# Design review: a nanobody against a kiwifruit proteinase inhibitor

The residue that stands out at this site is a leucine in a surface loop of the target, which five residues of the starting binder touched at once. The target is a wound-induced proteinase inhibitor 1 like protein from Actinidia, the kiwifruit genus, and the sequence shown may be one domain of it. The binder is a nanobody, a single antibody domain that makes most of its contacts through three loops, CDR1 to CDR3.

Target sequence: MEAVKNFGCLPCDCSGNSCGKDPSFQGIKLEWPELVGAKQSYATAVIEKENPLVTVIPLPEGAVGLTDLCCNRVYLFVTKLGGVVIQVPRVG

Starting binder sequence: EVQLVESGGGLVQAGGSLGLSCSASGLTSSIPLMGWYRQAPGKQREFVARILTSGSTNYADTVKGRFTISRDNAKNTVYLQMNSLKPEDTAVYYCSSLTRRFRSYWGQGTLVTVSS

A model of the two together, with the target as the first chain:
Amino acid sequence: MEAVKNFGCLPCDCSGNSCGKDPSFQGIKLEWPELVGAKQSYATAVIEKENPLVTVIPLPEGAVGLTDLCCNRVYLFVTKLGGVVIQVPRVG
Amino acid sequence: EVQLVESGGGLVQAGGSLGLSCSASGLTSSIPLMGWYRQAPGKQREFVARILTSGSTNYADTVKGRFTISRDNAKNTVYLQMNSLKPEDTAVYYCSSLTRRFRSYWGQGTLVTVSS
């Protein structure tokens, strides 16, 4: 079987639509409500350890992320770079 | 480019055991998700098991308790230990991997035949 490649971010609704259909994604953590109020560096380490498919992208208060949805991305909204998490981190 | 090579397939009597392995090359870092699928003749490919670099696993219901997936992160190698084999486990077994860029790679498959 030949490899299947995707350019850039895979469009998926990680709330259970396209990302959740293949059984290989069952049981993979997609949100971290327990990390609200945590330091950015701690939250980044926890998220990337618990879901090794994602990259954490910190965004300071007032910044906006891209409008697409990605199964390999977590926007981490923080008070400032190096500050504390202000929203529940979620894959998307 | 990632290349996956399976080994360990063969003919085994029902009730027996068989171990499969799959080595990935072409990367210097651990592949986040590695797993196994199988396809019996005339059937759709079905999920068997997957394992994350963290050691977290998920299994198809039809193999839980009989199959164990494991991995060696340093070698990018995934293993499938199959015990209590049944004729319905007869299939071509494919190694799969998914990178952080969501690129999927598949092996060529290894045939497992379970005779009654």

Numbering runs sequentially along each chain and follows no antibody scheme. All structures and binding changes here were computed, the latter from how a structure prediction model rated each variant's interface; nothing was measured.

The leucine is the target's Leu53. In the starting model it was met by the binder's Pro32 and Leu33 from CDR1 and by Leu98, Arg100 and Phe102 from CDR3. Beside it, the binder's Leu52 in CDR2 covered the target's Ile28 and Pro52. Around the target's Ser24 the contacts were more polar: the binder's Arg50 and Asn58 hydrogen-bonded to the target's backbone, and framework Tyr37 bonded to the target's Asp22. Each variant below was built on the incumbent, the best design so far.

## Leucine 33 to phenylalanine, leucine 52 to phenylalanine, asparagine 58 to aspartate

Relative to the incumbent, the variant with leucine 33 to phenylalanine, leucine 52 to phenylalanine and asparagine 58 to aspartate probably binds far worse. In the incumbent, Leu33 lay against the target's Ser24 and Leu53, Leu52 against its Ile28 and Pro52, and Asn58 bonded to the backbone of its Pro23. The model could not place the variant reliably, so no new contacts can be read. Two larger aromatic rings may have fitted poorly, but the three effects cannot be separated. The starting design remained the incumbent.

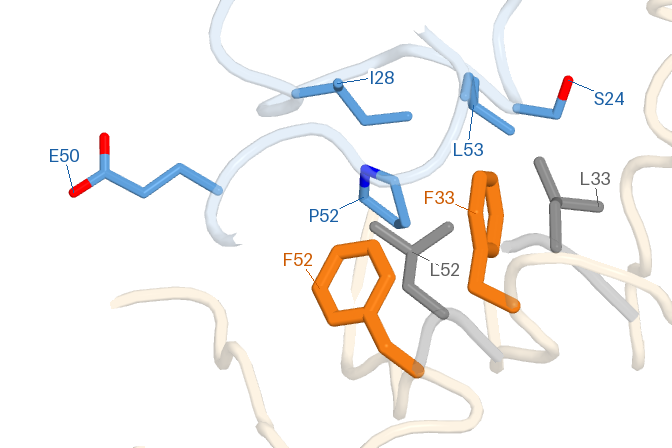
Leucine 33 and leucine 52 to phenylalanine, with the target's Ser24, Ile28, Pro52 and Leu53 among the residues in blue, the old side chains in gray and the new ones in orange. Here and below, any dashes link polar atoms that lie close in one sampled model; the description keeps to bonds found in a majority of the models.

## Phenylalanine 102 to leucine, arginine 103 to glutamate

Binding was evaluated for phenylalanine 102 to leucine with arginine 103 to glutamate, which was predicted neither to help nor to hurt. Phe102 had covered the target's Leu10, Phe25, Leu53, Cys71 and Asn72; Leu102 kept only Cys71 and Asn72. Arg103 had no steady contact, and Glu103 merely grazed the target's Val4. The smaller side chain gave up much of the contact at no predicted cost, which suggests that Phe102's broad reach counted for little. Neither mutation was carried forward.

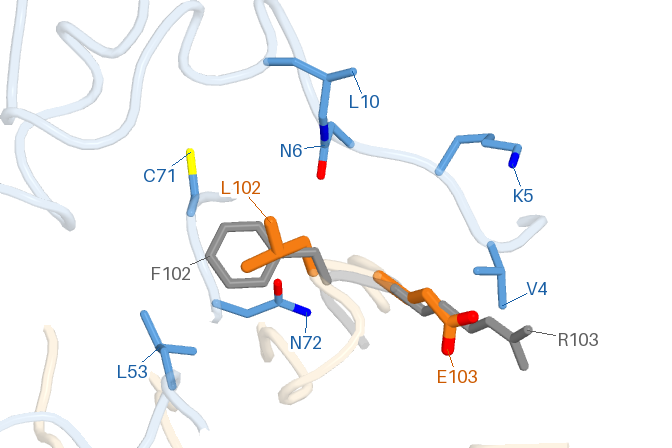
Phenylalanine 102 to leucine and arginine 103 to glutamate, near the target's Val4, Leu10, Leu53, Cys71 and Asn72.

## Leucine 33 to valine, arginine 50 to tyrosine, threonine 53 to methionine

The affinity of the variant with leucine 33 to valine, arginine 50 to tyrosine and threonine 53 to methionine, set against the incumbent, was predicted to come out far behind. Arg50, in CDR2, had used its side chain to bond to the backbone of the target's Ser24 and Gln26. Leu33 touched Ser24 and Leu53, while Thr53 only brushed the target's Pro52. The variant's interface was too uncertain to interpret. Tyrosine lacks arginine's positive charge and may not replace its paired bonds. The incumbent was unchanged.

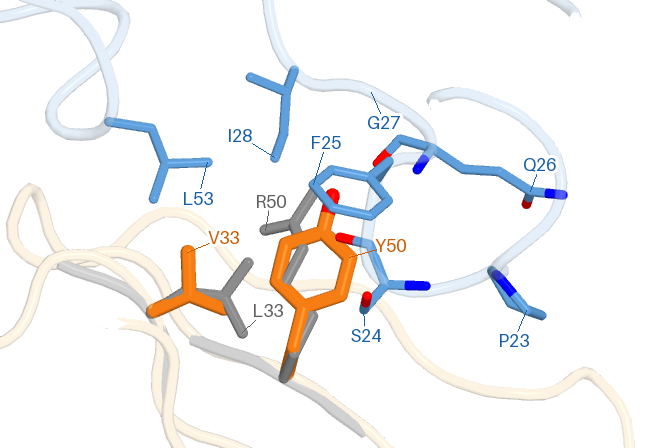
Leucine 33 to valine and arginine 50 to tyrosine, laid onto the earlier design's pose, near the target's Ser24, Gln26 and Leu53.

## Asparagine 58 to aspartate, leucine 98 to phenylalanine

The predicted affinity class for asparagine 58 to aspartate with leucine 98 to phenylalanine was compromised. Asn58 had bonded to the backbone of the target's Pro23, and Leu98, in CDR3, had sat against the target's Phe25 and Leu53. What replaced those contacts is unknown, as the model was unsure of the complex. Aspartate brings a negative charge where a neutral amide had served, a plausible but unisolated cause. Both positions kept their original residues.

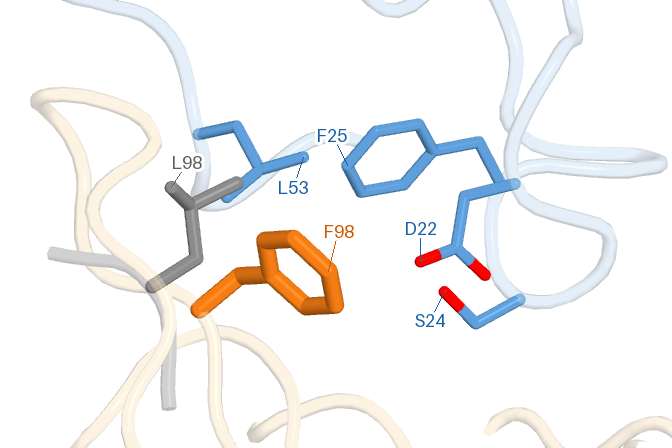
Leucine 98 to phenylalanine, near the target's Asp22, Ser24, Phe25 and Leu53.

## Leucine 52 to valine, arginine 101 to histidine, phenylalanine 102 to isoleucine

For leucine 52 to valine, arginine 101 to histidine and phenylalanine 102 to isoleucine, the predicted binding call was greatly weakened relative to the incumbent. Leu52 had covered the target's Ile28 and Pro52, Phe102 had its wide set of contacts, and Arg101 had only skimmed the target's Asn72. No trustworthy pose emerged. Valine is smaller than leucine and may have covered less of the Ile28 and Pro52 surface, though either partner could share the blame. The incumbent stood.

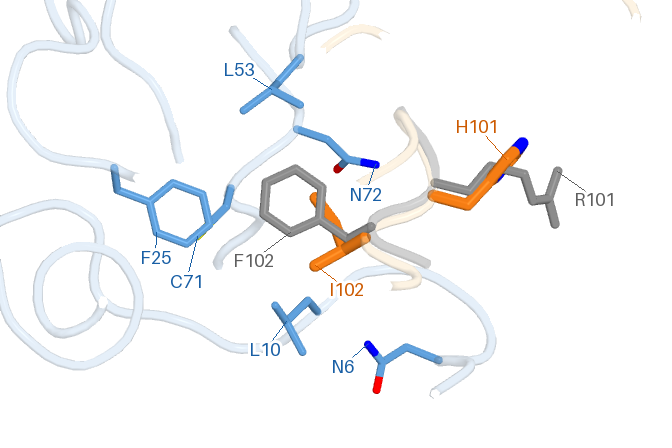
Arginine 101 to histidine and phenylalanine 102 to isoleucine, laid onto the earlier design's pose, near the target's Leu10, Phe25, Leu53 and Asn72.

## Arginine 101 to tyrosine, phenylalanine 102 to aspartate

The binder with arginine 101 to tyrosine and phenylalanine 102 to aspartate should bind the target less avidly than the incumbent. Phe102 had faced the target's Leu10, Phe25 and Leu53, alongside Cys71 and Asn72, while Arg101 had made only slight contact with Asn72. The variant's own contacts could not be established. A negative charge beside such a largely nonpolar patch is a likely handicap, although Tyr101 arrived with it. Neither mutation was kept.

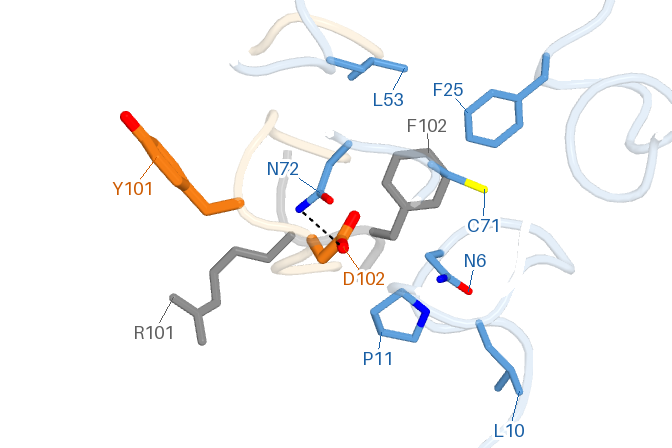
Arginine 101 to tyrosine and phenylalanine 102 to aspartate, near the target's Leu10, Phe25, Leu53 and Asn72.

## Proline 32 to isoleucine, arginine 100 to valine, arginine 103 to serine

Relative to the incumbent, the variant with proline 32 to isoleucine, arginine 100 to valine and arginine 103 to serine probably binds far worse. Pro32 had rested on the target's Pro52 and Leu53. Arg100 had touched Leu53, and its side chain had bonded to Thr55 and to the backbone of Val54, while its own backbone bonded to Asn72. Arg103 had no steady contact. The new interface was unresolved, but valine cannot form side-chain hydrogen bonds, which may explain part of the loss. The starting design still led.

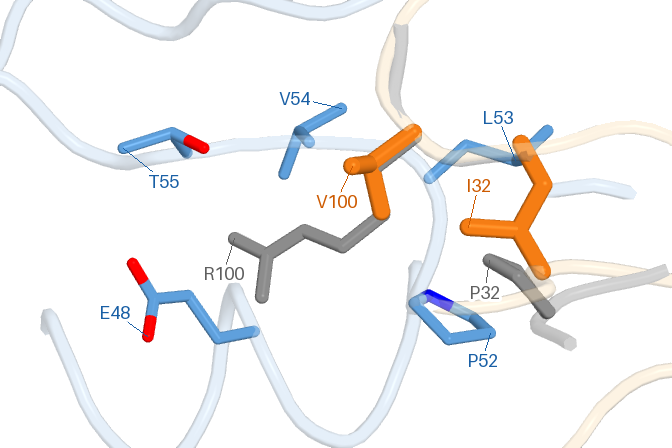
Proline 32 to isoleucine and arginine 100 to valine, laid onto the earlier design's pose, near the target's Pro52, Leu53, Val54 and Thr55.

## Serine 54 to asparagine, leucine 98 to valine, arginine 101 to isoleucine

Binding was evaluated for serine 54 to asparagine, leucine 98 to valine and arginine 101 to isoleucine, which together were predicted to help. Ser54, in CDR2, had barely met the target's Lys49; Asn54 bonded to that lysine's backbone. Val98 kept the target's Phe25 but lost Leu53, and Ile101 grazed Leu10 and Asn72, much as Arg101 had grazed Asn72. The new hydrogen bond is the clearest gain, though no variant isolated it. All three mutations were carried forward in a new incumbent.

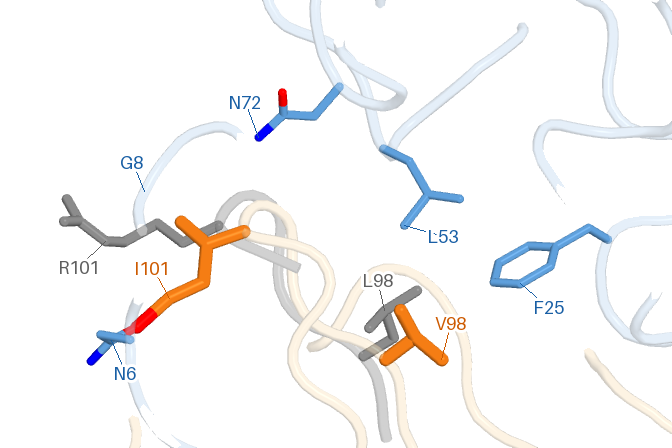
Leucine 98 to valine and arginine 101 to isoleucine, near the target's Phe25, Leu53 and Asn72.

## Proline 32 to leucine, tyrosine 105 to valine

The affinity of the variant with proline 32 to leucine and tyrosine 105 to valine, set against the new incumbent, was predicted to come out far behind. Pro32 still sat on the target's Pro52 and Leu53, and Tyr105 only brushed its Val4. The model offered no dependable view of the replacements. Leucine is also nonpolar, so greasiness alone may not satisfy position 32. The incumbent held.

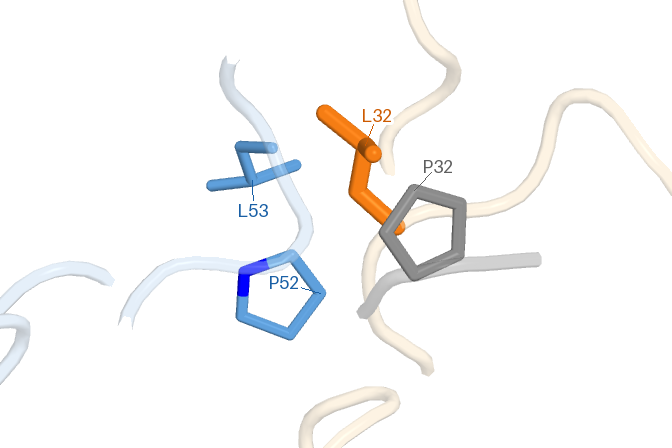
Proline 32 to leucine, laid onto the earlier design's pose, near the target's Pro52 and Leu53.

## Leucine 33 to threonine, leucine 52 to isoleucine, valine 98 to leucine

The predicted affinity class for leucine 33 to threonine, leucine 52 to isoleucine and valine 98 to leucine was severely compromised. In this incumbent Leu33 touched the target's Ser24, Phe25 and Leu53, Leu52 its Ile28 and Pro52, and Val98 its Phe25. The variant's contacts could not be read. Threonine is more polar than leucine and probably suits Phe25 and Leu53 less well. Because the return to Leu98 came with two other mutations, it says little by itself. Val98 stayed.

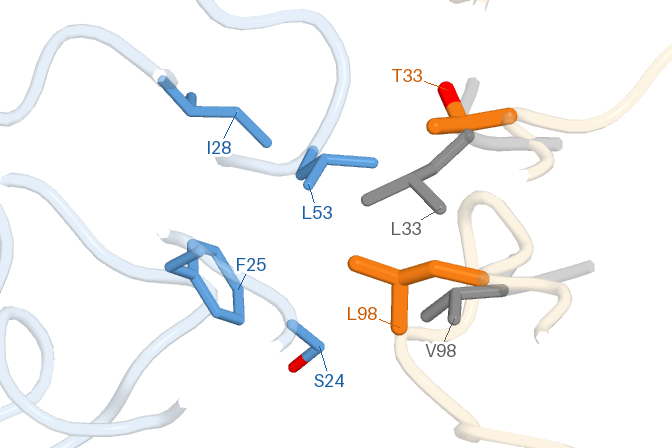
Leucine 33 to threonine and valine 98 to leucine, near the target's Ser24, Phe25, Ile28 and Leu53.

## Proline 32 to tryptophan, arginine 50 to leucine, serine 104 to tryptophan

For proline 32 to tryptophan, arginine 50 to leucine and serine 104 to tryptophan, the predicted binding call was greatly weakened relative to the incumbent. Pro32 had its usual place on the target's Pro52 and Leu53, Arg50 bonded to the backbone of Ser24 and Gln26, and Ser104 just reached Val4. The modelled complex was too doubtful to show what followed. Leucine cannot make arginine's side-chain hydrogen bonds, a probable contribution to the loss. None of the three was retained.

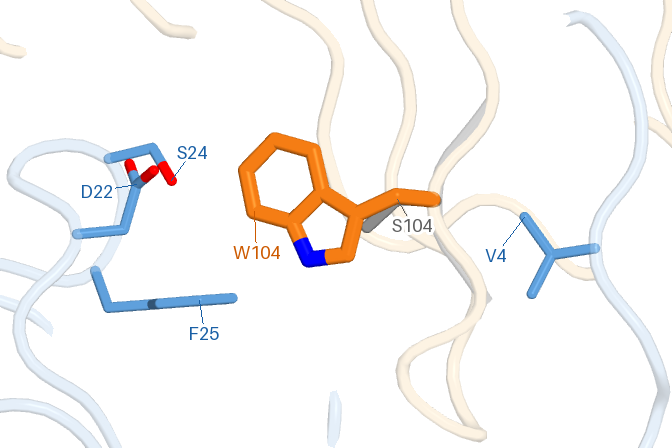
Serine 104 to tryptophan, laid onto the earlier design's pose, near the target's Val4, Asp22, Ser24 and Phe25.

## Proline 32 to tyrosine, leucine 52 to tyrosine, asparagine 58 to arginine

The binder with proline 32 to tyrosine, leucine 52 to tyrosine and asparagine 58 to arginine should bind the target far less avidly than the incumbent. The changes struck the contacts with the target's Pro52 and Leu53, with Ile28, and with the backbone of Pro23 together. The new arrangement could not be determined. Tyrosine is bulkier and more polar than leucine, so it may suit Ile28 and Pro52 poorly. The incumbent went on unchanged.

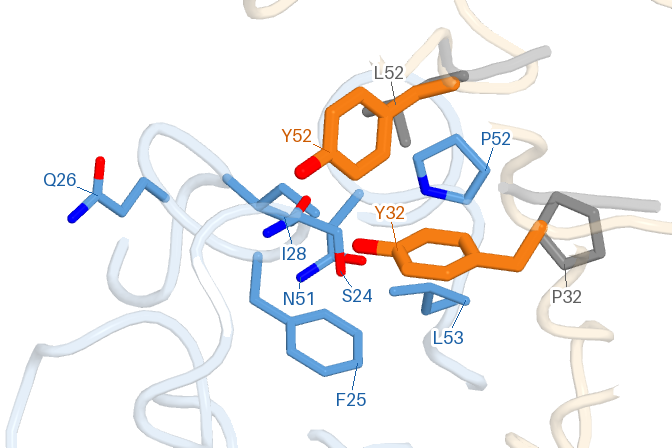
Proline 32 and leucine 52 to tyrosine, laid onto the earlier design's pose, near the target's Ile28, Pro52 and Leu53.

## Proline 32 to isoleucine, asparagine 54 to arginine

Relative to the incumbent, the variant with proline 32 to isoleucine and asparagine 54 to arginine probably binds far worse. Pro32 had covered the target's Pro52 and Leu53, and Asn54 had bonded to the backbone of Lys49. The fate of both contacts was unclear in the model. Arginine's positive charge close to the target's Lys49 may have been unfavorable. Pro32 and Asn54 were kept.

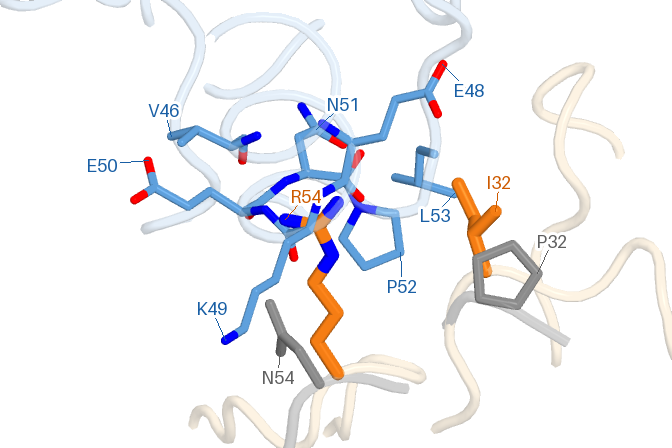
Proline 32 to isoleucine and asparagine 54 to arginine, laid onto the earlier design's pose, near the target's Lys49, Glu50, Pro52 and Leu53.

## Proline 32 to leucine, isoleucine 101 to leucine, arginine 103 to asparagine

Binding was evaluated for proline 32 to leucine, isoleucine 101 to leucine and arginine 103 to asparagine, which together were predicted to hurt it badly. Ile101 had only skimmed the target's Leu10 and Asn72, and Arg103 its Val4 and Asn6. Pro32 was the one mutated residue with firm contacts, on Pro52 and Leu53, so its loss is the likelier cause, though unproven without a readable pose. The incumbent remained in place.

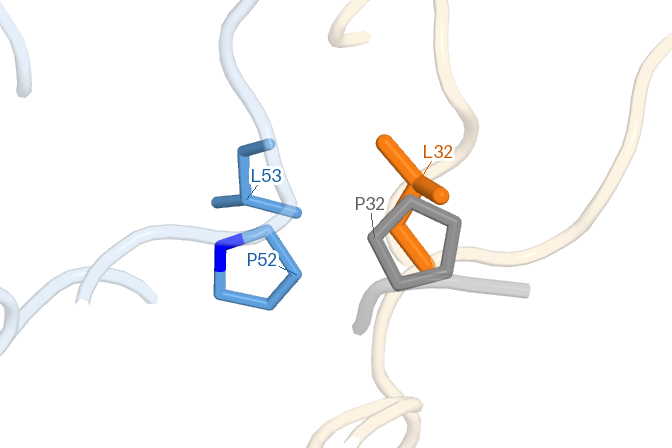
Proline 32 to leucine, near the target's Pro52 and Leu53.

## Asparagine 54 to serine, arginine 100 to glycine, isoleucine 101 to arginine

The affinity of the variant with asparagine 54 to serine, arginine 100 to glycine and isoleucine 101 to arginine, set against the incumbent, was predicted to come out far behind. Asn54 had held the backbone of the target's Lys49, and Arg100 had engaged Leu53, Val54, Thr55 and Asn72. No reliable contacts replaced them in the model. Glycine has no side chain with which to keep Arg100's side-chain contacts, a probable part of the loss. All three positions stayed as they were.

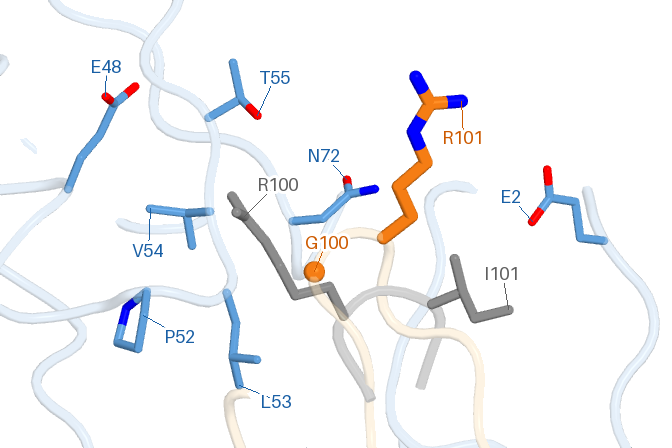
Arginine 100 to glycine and isoleucine 101 to arginine, near the target's Leu53, Val54, Thr55 and Asn72.

## Arginine 100 to lysine, serine 104 to arginine

The predicted affinity class for arginine 100 to lysine with serine 104 to arginine was improved. Lys100 kept its side-chain bond to the backbone of the target's Val54 and its own backbone bond to Asn72, but lost Thr55 and the contact with Leu53. Ser104 had only touched Val4; Arg104 formed a salt bridge with the target's Asp22 and a hydrogen bond to Ser24. The pose shifted, and Val98 regained Leu53. The pairing of opposite charges probably helped, but its share is not isolated. Both mutations joined the incumbent.

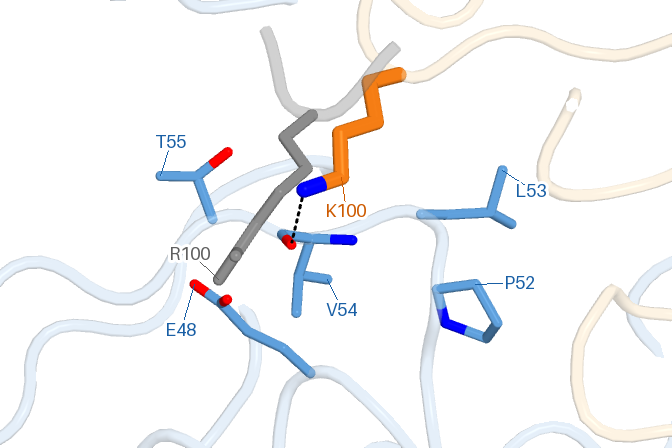
Arginine 100 to lysine, near the target's Leu53, Val54 and Thr55.

## Threonine 28 to isoleucine, isoleucine 101 to arginine, phenylalanine 102 to serine

For threonine 28 to isoleucine, isoleucine 101 to arginine and phenylalanine 102 to serine, the predicted binding call was improved relative to the incumbent. Position 28, in CDR1, had no steady contact before or after. Arg101 skimmed the target's Leu10 and Asn72, as Ile101 had. Phe102 had covered Phe25, Leu53, Cys71 and Asn72, whereas Ser102 just reached Asn72. The listed contacts therefore do not explain the gain. All three mutations were carried forward.

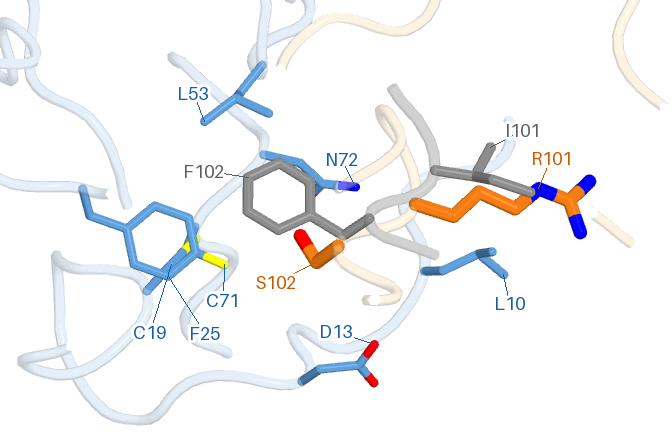
Isoleucine 101 to arginine and phenylalanine 102 to serine, near the target's Leu10, Phe25, Leu53, Cys71 and Asn72.

## The resulting design

This last variant was the best overall, and it was predicted to bind far better than the starting design. The model was confident of its interface.

Final binder sequence: EVQLVESGGGLVQAGGSLGLSCSASGLISSIPLMGWYRQAPGKQREFVARILTNGSTNYADTVKGRFTISRDNAKNTVYLQMNSLKPEDTAVYYCSSVTKRSRRYWGQGTLVTVSS

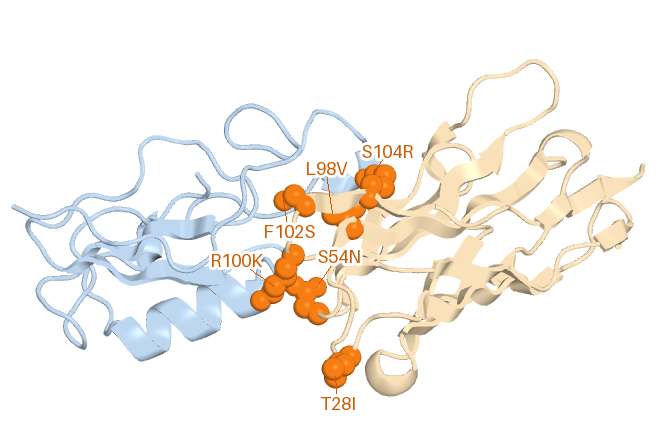
The whole final complex, with the target in pale blue, the binder in pale orange and the side chains that differ from the start as orange spheres.

## What this target wants from a binder

The predictions favor a compact nonpolar contact around the target's Pro52 and Leu53, framed by precise polar contacts. No mutation was tested alone, so these lessons concern patterns rather than proven single effects.

Keep Pro32, Leu33 and Leu52. Every variant that changed any of them was predicted to bind far worse, whether the substitute was small or large. At position 32, isoleucine, leucine, tryptophan and tyrosine all appeared in such variants; being nonpolar was apparently not enough. Position 98 seems to want a modest nonpolar side chain: valine belongs to the final design, where it meets the target's Phe25 and Leu53, while phenylalanine appeared in a weaker variant.

Keep Arg50 and Asn58, whose side chains hold the target's backbone at Ser24 and Gln26, and at Pro23. Tyrosine and leucine at 50, and aspartate and arginine at 58, all came with predicted losses. At position 54 the predictions favor asparagine, which reaches the backbone of Lys49 and Glu50; serine and arginine there accompanied large losses.

In CDR3, a positive charge at position 104 looks valuable opposite the target's Asp22, and tryptophan there came with a large loss. Position 100 accepted lysine in an improved variant, while valine and glycine appeared in much weaker ones. Position 102 does not need a large aromatic: leucine came out even and serine was part of a gain, though aspartate and isoleucine came with losses. Position 101 made only slight contacts throughout, and arginine there appeared in both a losing and a winning combination, so its role remains open.

Above all, avoid disturbing the CDR1 and CDR2 residues that cover Pro52 and Leu53. The predicted gains came from variants that left them alone and changed residues at the edges and in CDR3.